# Reading an antibody interface on ribosomal protein S17

A histidine sits on a loop of ribosomal protein S17 from Acrasis kona, offering a binder a ring to lean on and hydrogen-bonding partners in both its side chain and its backbone. The rest of the site mixes charged residues with greasy ones. Here we follow an antibody Fv as a script tries changes against this surface, each applied to the running best.

Every structure and binding effect here is a computed prediction, and none comes from a laboratory measurement.

Target sequence: MTNQRTSLIGRTLNILYKNYRGVVEKRRITIMSTFEGKTEYHPTHQQFIKAHYHERNDTRDFAVDDIIQFEFEEE

Starting Fv: VH: EVQLVESGGGLVQPGGSLRLSCAASGFNLIIYAMSWVRQAPGKGLEWVSVIDLDGDTNYADSVKGRFTISRHNSKNTLYLQMNSLRAEDTAVYYCARRYKSALVWGQGTTVTVSS VL: DIVMTQSPSFLSASVGDRVTITCRASQGIDSTEVAWYQQKPGKAPKLLIYAASILQSGVPSRFSGSGSGTEFTLTISSLQPEDFATYYCQQYESGGRVTFGQGTKLEIK

A model of the two together, with the target as the first chain:
Amino acid sequence: MTNQRTSLIGRTLNILYKNYRGVVEKRRITIMSTFEGKTEYHPTHQQFIKAHYHERNDTRDFAVDDIIQFEFEEE
Amino acid sequence: EVQLVESGGGLVQPGGSLRLSCAASGFNLIIYAMSWVRQAPGKGLEWVSVIDLDGDTNYADSVKGRFTISRHNSKNTLYLQMNSLRAEDTAVYYCARRYKSALVWGQGTTVTVSS
Amino acid sequence: DIVMTQSPSFLSASVGDRVTITCRASQGIDSTEVAWYQQKPGKAPKLLIYAASILQSGVPSRFSGSGSGTEFTLTISSLQPEDFATYYCQQYESGGRVTFGQGTKLEIK
């Protein structure tokens, strides 16, 4: 049985993500941290995943509520 | 298409135990903060507990030490283990998912604690 | 601990009336942590407004929300028969603790 306290840090996800313009794209991300807060494009207090964005080789913040679907990638 | 369906409610004597379940569909609950909220007959809404996406938990003072929130990630199911039940725990229990800084609610399951 | 206090606790109004429900926080809060719910008898609460003023998808435009600091309002611009319900305000604290107002029961005359 998987424990409810499993850390997401270091896990890689394939996500279907809706950006601030409403454009939906698949993205490959590796989770670095999570935080609550606001960003420039998300002015409402909410949950975020800070992750490495593999397609662009940089760090981005992903709003949890804009993730439409995801799958864990095999290790 | 997002759905939350609670189950496991019933009639129980004071001092007894129940485990509530909340089956999630249309989303994977592991990345969301998930809460239990209850409503006693004829009364308002009372937050009970939360488990966040990091697995950290928090509880209302009225239930600390008696209730335990948990989840089973591969079953996509949230749980509330309720021990040492009291008459004042009688309520409809709702499962809820965080959306921004608000909640999206399940259907509820009824717990009655009575001799 | 933040306390959310609604007024009035009961409201009787006619179809077509403008209705305002007030929620006051015991201290200044981030308005984007404030939500409003409608609950009909025997049903689960339904999200109407989040972030104090943003209308949830599928909610009729006669519902609106406003406020900041310690005072927040829900307004129904022209009351309809299906709006007979109990209304709750809510504040979502950082760390996941949630506080509800005591509720406002709206009855149609």
């Amino acid at each position: 049985m998987t424990n409810q306290r499993t850390s997401l840090i270091g896990r890689t996800l394939n996500i279907l993500y809706k950006n601030y313009r409403g454009v939906v794209e698949k993205r490959r991300i590796t989770i670095m941290s999570t935080f609550e807060g606001k960003t420039e494009y998300h002015p409402t207090h909410q949950q975020f995943i800070k992750a490495h964005y593999h397609e662009r080789n940089d760090t981005r913040d992903f709003a949890v509520d804009d993730i439409i679907q995801f799958e864990f990638e095999e290790e | 298409e997002v759905q939350l369906v609670e189950s496991g409610g019933g009639l129980v004597q004071p001092g007894g135990s129940l485990r509530l379940s909340c089956a999630a569909s249309g989303f994977n609950l592991i990345i969301y903060a998930m809460s239990w909220v209850r409503q006693a007959p004829g009364k308002g809404l009372e937050w009970v507990s939360v488990i966040d996406l990091d697995g950290d938990t928090n509880y209302a003072d009225s239930v600390k030490g008696r209730f335990t929130i948990s989840r089973h990630n591969s079953k996509n199911t949230l749980y509330l283990q309720m021990n040492s039940l009291r008459a004042e725990d009688t309520a409809v229990y709702y499962c809820a998912r965080r959306y921004k800084s608000a909640l999206v609610w399940g259907q509820g399951t009824t717990v009655t604690v009575s001799s | 601990d933040i306390v959310m206090t609604q007024s009035p606790s009961f409201l009787s109004a006619s179809v077509g009336d403008r209705v305002t429900i007030t929620c006051r926080a015991s201290q200044g809060i981030d308005s984007t942590e404030v939500a409003w719910y409608q609950q009909k008898p025997g049903k689960a609460p339904k999200l109407l407004i989040y972030a104090a003023s943003i209308l949830q998808s599928g909610v009729p435009s006669r519902f609106s929300g406003s406020g900041s600091g310690t005072e927040f309002t829900l307004t129904i611009s022209s009351l309809q028969p299906e709006d007979f319900a109990t209304y709750y305000c809510q504040q979502y604290e950082s760390g996941g603790r949630v506080t509800f107002g005591q509720g406002t029961k709206l009855e149609i005359k």

Antibody residues carry H: for the heavy chain or L: for the light, and are numbered sequentially along each chain. Residues without a prefix, like our histidine, H45, belong to the target.

## Step 1: H:R98N

H:R98, in CDR-H3, forms a salt bridge with E36 and rests against Q47. Against the target, the H:R98N variant is predicted to perform far worse than the running best.

Asparagine only grazes D65. Other residues find new partners, H:K100 pairing with D66 and L:Y92 hydrogen bonding to E36, but these apparently cannot replace a long, positive side chain reaching the glutamate.

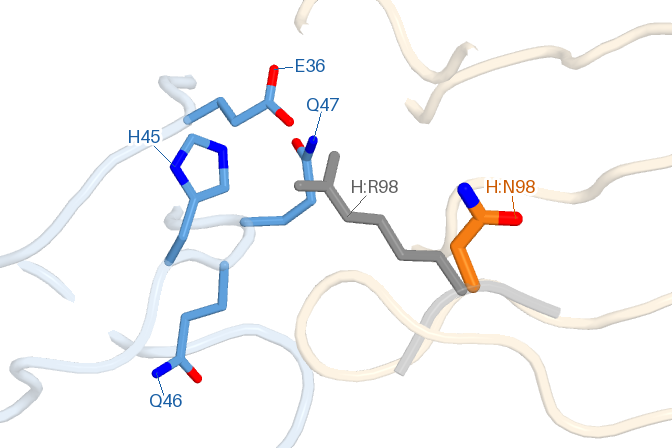
H:R98N is shown with the old side chain in gray, the new one in orange, and target residues E36, H45, Q46 and Q47 in blue. Dashes in these pictures mark polar contacts in a single prediction; the text follows the consensus of the predictions, so the two can differ.

## Step 2: H:Y32N/H:S101N

H:Y32 of CDR-H1 leans on V64, while H:S101 of CDR-H3 hydrogen bonds to the H45 backbone. Grafting H:Y32N/H:S101N onto the running best greatly loosens its modelled grip on the target.

H:N101 keeps the backbone bond, but H:N32 hardly reaches V64. H:I31 also loses V64, and L:T32 loses its bond to H45. Thinner hydrophobic cover and crowding near the histidine are both plausible, and the paired changes leave the blame unassigned.

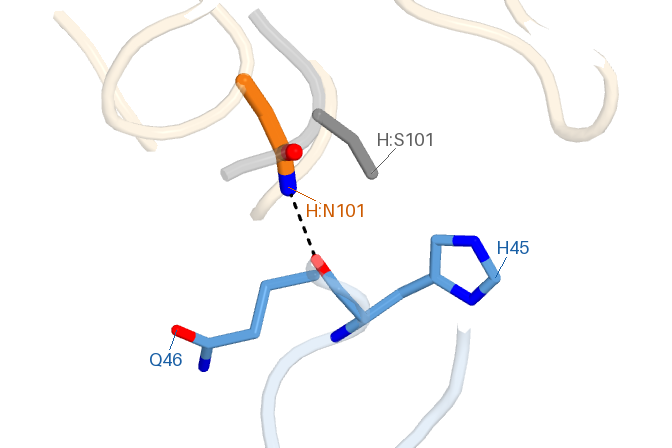
H:S101N is shown beside target residues H45 and Q46.

## Step 3: H:S101Q

Now the serine bonded to the H45 backbone changes alone, to glutamine. Against the running best, the H:S101Q variant loses heavily on predicted affinity.

The complex has no reliable modelled arrangement, so there are no new contacts to read. Glutamine can hydrogen bond too, but it may be too long for a spot this close to the target's main chain.

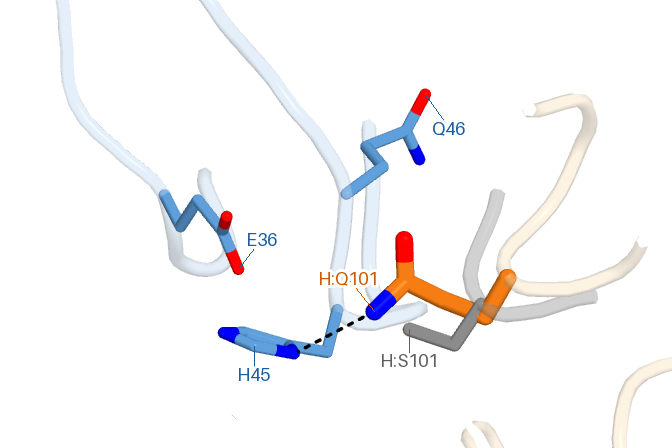
H:S101Q appears with target residues E36, H45 and Q46.

## Step 4: L:E33F

L:E33, in CDR-L1, lies against H45 and hydrogen bonds to it. Incorporating L:E33F is expected to reduce affinity.

Phenylalanine still touches the histidine but has no polar group to bond with it. The hydrogen bonds from L:T32 to H45 and L:G95 to E36 also disappear, although H:R98 gains one to Q47. Packing alone seems a poor substitute for this polar network.

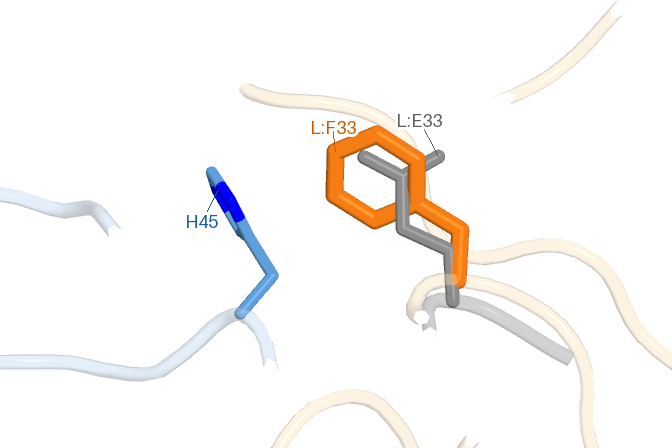
L:E33F is shown next to the target's H45.

## Step 5: H:I31V/L:T32Q

H:I31 of CDR-H1 nestles among V64, I67 and F70. L:T32 of CDR-L1 touches T44 and bonds to the H45 backbone. With H:I31V/L:T32Q evaluated, this binder is predicted to bind far more weakly than the running best.

No trustworthy binding mode emerges. Valine takes a carbon away from a hydrophobic cluster, while glutamine moves a polar group farther from the backbone, and either could be responsible. The starting design remains the running best.

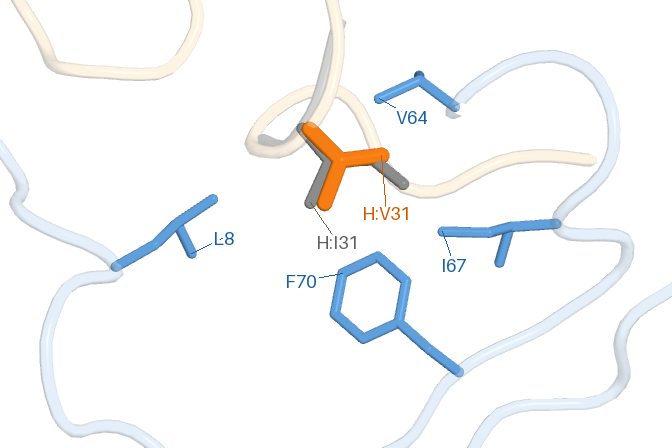
H:I31V is drawn among target residues L8, V64, I67 and F70.

## Step 6: H:L29I

H:L29 sits in CDR-H1 and makes no lasting contact with the target. Against the target, the H:L29I variant is predicted to perform better than the running best, and the change is carried forward.

Isoleucine stays out of the interface too. Elsewhere, L:S94 gains a hydrogen bond to H45 and H:R98 slips off Q47. The contacts offer no direct explanation, though a differently branched side chain might adjust the loop that presents H:I30 and H:I31.

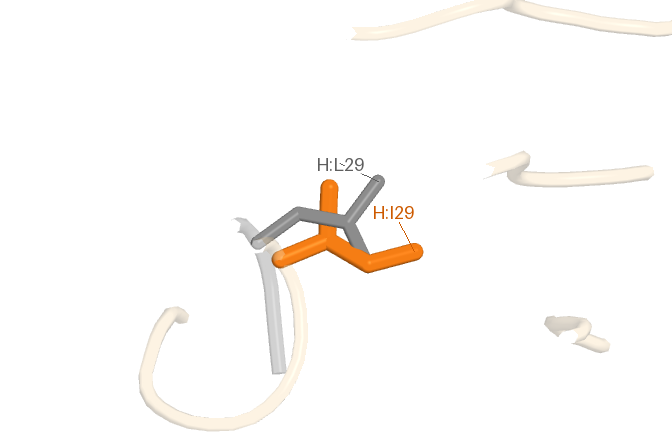
H:L29I is shown with no target residue near enough to draw.

## Step 7: H:L53M

H:L53, in CDR-H2, fits against L8, T34, Q47 and I49. Grafting H:L53M onto the running best loosens its computed grip on the target.

Methionine holds on to T34 and I49 but gives up L8 and Q47, and the L:S94 bond to H45 goes as well. Both side chains are hydrophobic, so shape is the likely difference: forked leucine appears to fill this patch better than a flexible, unbranched chain.

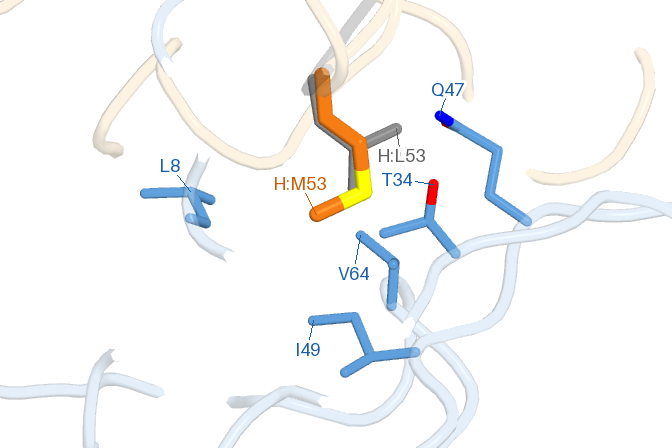
H:L53M appears with target residues L8, T34, Q47, I49 and V64.

## Step 8: L:G95F

L:G95, in CDR-L3, uses its backbone to hydrogen bond with E36. Against the running best, the L:G95F variant loses on predicted affinity.

Phenylalanine merely brushes E36. The backbone bond is gone, along with the bond from neighboring L:S94 to H45. Glycine probably permits a close approach or a backbone shape that a bulky ring disturbs.

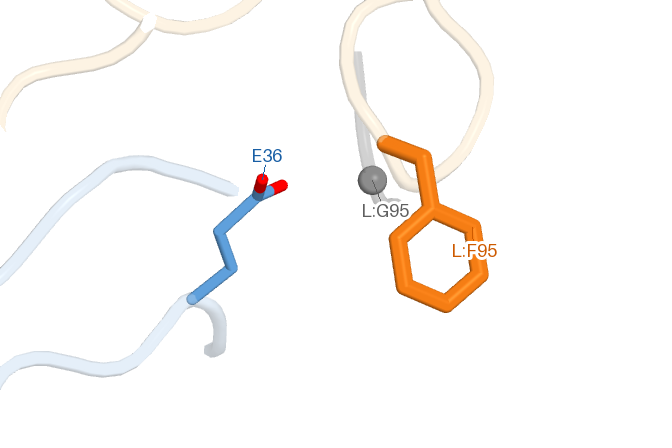
L:G95F is shown beside the target's E36.

## Step 9: H:D54N

H:D54 of CDR-H2 touches T34 and hydrogen bonds to it. Incorporating H:D54N is expected to leave affinity about the same, so the running best keeps its aspartate.

Asparagine preserves the hydrogen bond, although the packing against T34 and some contacts elsewhere drop away. Threonine is a neutral partner, which may be why an amide serves about as well as a charged group of similar size.

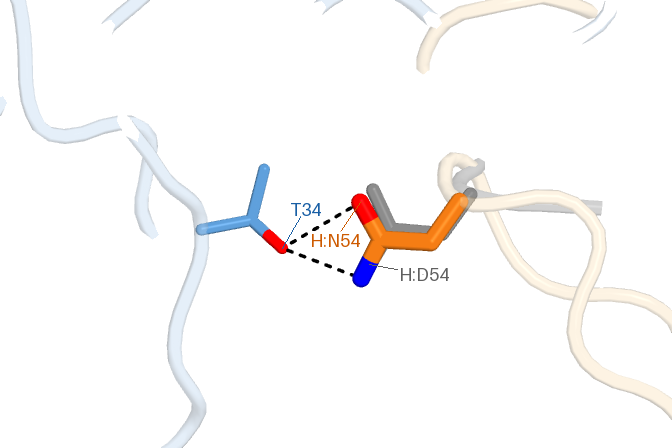
H:D54N is drawn with the target's T34.

## Step 10: H:L53H

We return to the leucine lying against L8, T34, Q47 and I49. With H:L53H evaluated, this binder is modelled to bind much more weakly than the running best.

The antibody cannot be placed on the target with confidence. A flat, polar ring is probably a poor match for the aliphatic L8 and I49. Together with methionine, it suggests that both shape and greasiness matter here.

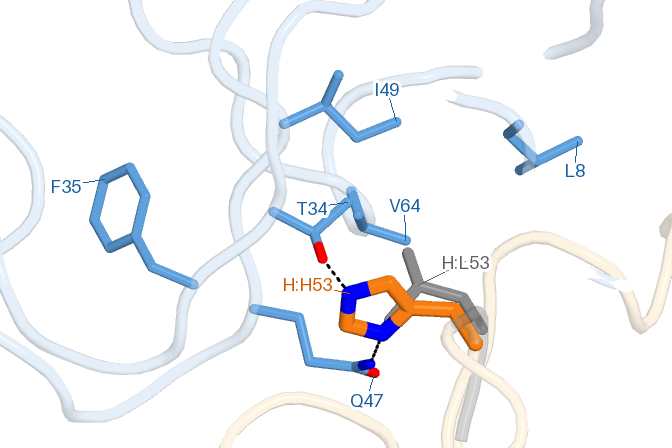
H:L53H is shown among target residues L8, T34, F35, Q47, I49 and V64.

## Step 11: L:G96P

L:G96, in CDR-L3, makes only glancing contact with E36. Against the target, the L:G96P variant is predicted to perform far worse than the running best.

Proline finds no stable partner, and CDR-H3 contacts shift: H:R98 trades Q46 for Q47, and H:K100 stops packing against D65. Proline restricts the backbone and removes its amide hydrogen, so it may distort CDR-L3 and unsettle the heavy-chain loop alongside.

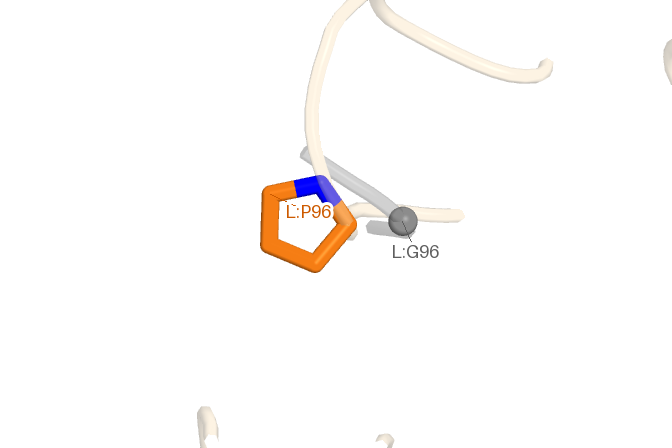
L:G96P is shown without target residues, as none lies close enough.

## Step 12: H:T57I

H:T57 belongs to CDR-H2 and has no persistent contact with the target. Grafting H:T57I onto the running best leaves its predicted grip essentially unchanged, and the change is not kept.

Isoleucine does not engage the target either. With nothing to rest against, its added hydrophobic surface presumably earns nothing.

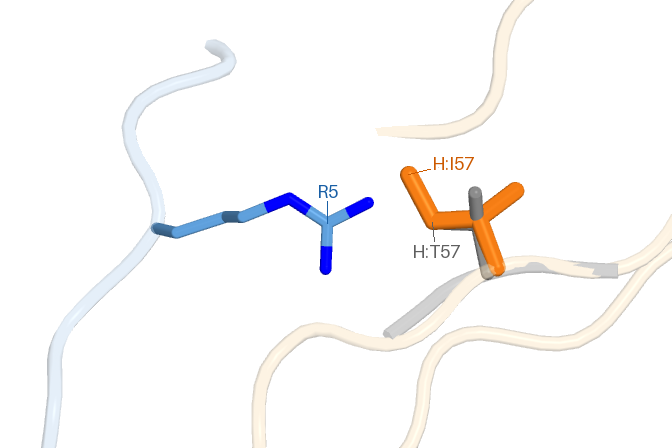
H:T57I appears with the target's R5.

## Step 13: L:Y92Q

L:Y92, in CDR-L3, just skims H45. Against the running best, the L:Y92Q variant loses by a wide margin on computed affinity.

Glutamine makes no consistent target contact. L:E33 loses its hydrogen bond to H45, H:R98 moves from Q46 to Q47, and H:K100 loses its packing against D65. The tyrosine may act as a brace for the surrounding loops, a role its faint target contact would not reveal.

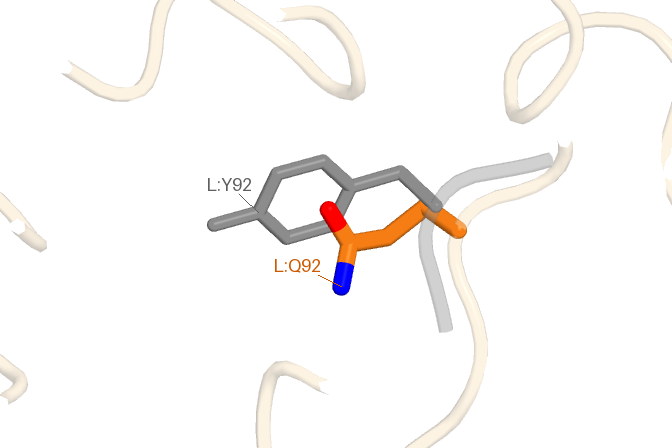
L:Y92Q is pictured with no target residue in drawing range.

## Step 14: H:G55E/L:G96N

Two glycines change together: H:G55 in CDR-H2, which has no regular target partner, and L:G96, which grazes E36. Incorporating H:G55E/L:G96N is expected to boost affinity, and both changes join the running best.

The contacts do not explain the gain. H:E55 has no settled contact at this stage, and L:N96 still only grazes E36. Subtle effects on loop shape are possible, but neither change can claim the credit alone. Asparagine can adopt some of glycine's unusual backbone angles, which may be why it is tolerated where proline is not.

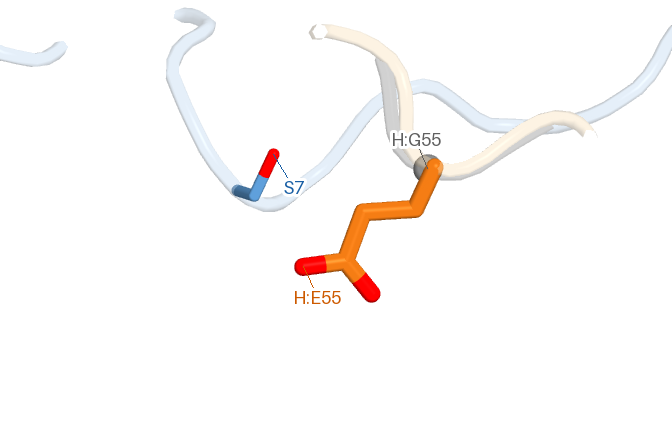
H:G55E is shown near the target's S7.

## Step 15: H:S101H

In the running best, H:S101 hydrogen bonds to both the backbone and the side chain of H45. With H:S101H evaluated, this binder is predicted to bind far more weakly than the running best.

The prediction yields no dependable placement. As with glutamine, the likely trouble is size, since a ring needs much more room than serine's hydroxyl.

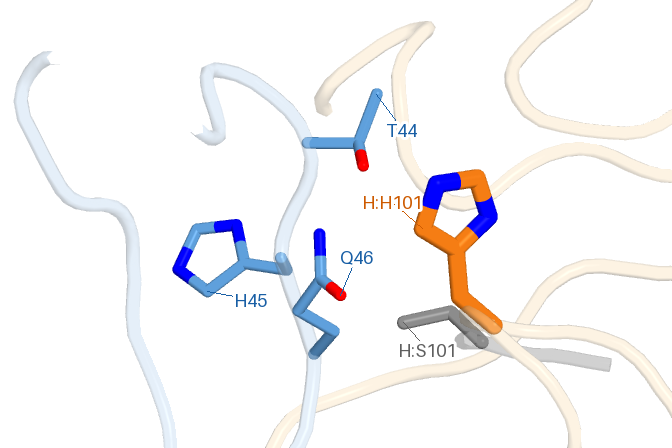
H:S101H is drawn with target residues T44, H45 and Q46.

## Step 16: H:N28R

H:N28, in CDR-H1, rests on F70. Against the target, the H:N28R variant is predicted to perform better than the running best, and it takes over that role.

Arginine keeps F70, extends to F72 and forms a salt bridge with E75. Its chemistry seems well matched to this spot: the long stem and flat tip can lie along aromatic rings, while the positive charge meets a glutamate that asparagine does not reach.

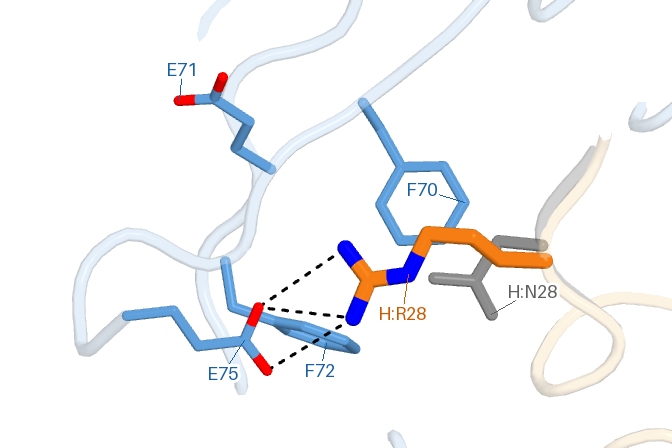
H:N28R appears alongside target residues F70, E71, F72 and E75.

## Step 17: H:S101T

H:S101, still bonded to the backbone and ring of H45, becomes threonine, which keeps the hydroxyl and adds a methyl group. Grafting H:S101T onto the running best sharply loosens its modelled grip on the target.

Threonine touches H45 but no longer hydrogen bonds to it. Packing also lapses between H:L53 and I49, H:R98 and Q46, and H:K100 and D65. Even a methyl group appears enough to crowd this position and turn the hydroxyl away.

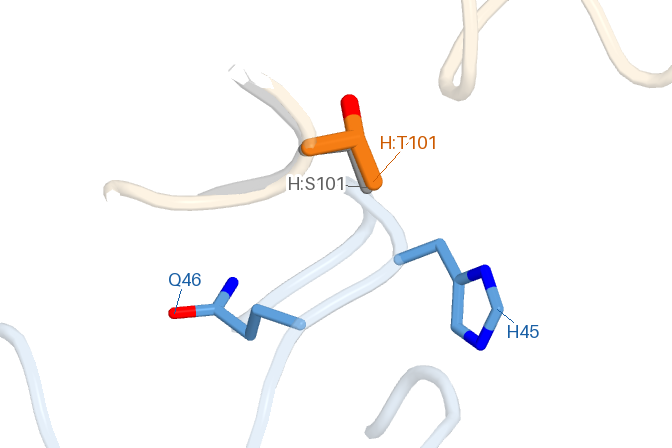
H:S101T is shown beside target residues H45 and Q46.

## The resulting design

The overall best carries H:N28R/H:L29I/H:G55E/L:G96N and is predicted to bind far better than the starting Fv.

Final Fv: VH: EVQLVESGGGLVQPGGSLRLSCAASGFRIIIYAMSWVRQAPGKGLEWVSVIDLDEDTNYADSVKGRFTISRHNSKNTLYLQMNSLRAEDTAVYYCARRYKSALVWGQGTTVTVSS VL: DIVMTQSPSFLSASVGDRVTITCRASQGIDSTEVAWYQQKPGKAPKLLIYAASILQSGVPSRFSGSGSGTEFTLTISSLQPEDFATYYCQQYESGNRVTFGQGTKLEIK

Its interface is modelled with confidence. In this complex, H:E55 rests against T6, and the framework joins in, with H:R71, H:H72 and H:N73 hydrogen bonding to Q4.

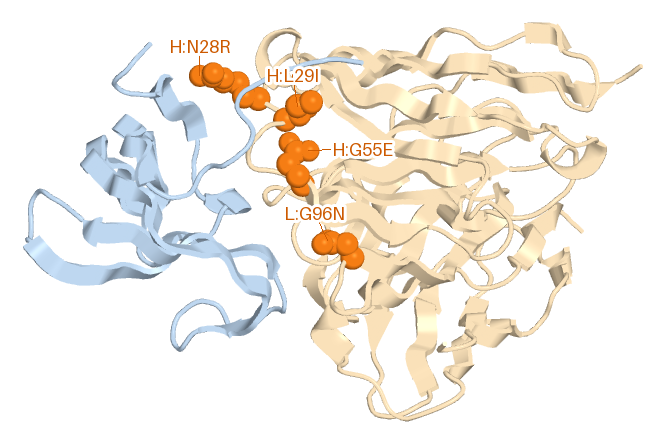
The whole final complex shows the target in pale blue and the binder in pale orange, with side chains that differ from the start as orange spheres.

## What this target wants from a binder

Around H45, the predictions favor closely fitted polar residues. Serine at H:101 stands out, since glutamine, histidine and threonine each fare far worse, as does a paired change containing asparagine. L:T32 bonds to the same stretch of backbone, and glutamate is preferred to phenylalanine at L:33.

On the hydrophobic surface, they favor branched aliphatic side chains: H:I30 and H:I31 across L8, V64, I67, F70 and F72, assisted by H:Y32, and leucine at H:53 against L8 and I49. Opposite charges complete the fit, with arginine at H:98 for E36, arginine at H:28 for E75 and the nearby phenylalanines, and aspartate at L:30 for K38. At H:54, either aspartate or asparagine can supply the hydrogen bond to T34.

Behind the direct contacts, the predictions favor isoleucine at H:29, tyrosine at L:92, and the combination of H:E55 and L:N96. They argue against extra bulk at H:101, a large ring at L:95, proline at L:96, methionine or histidine at H:53, and a short, neutral replacement for H:R98.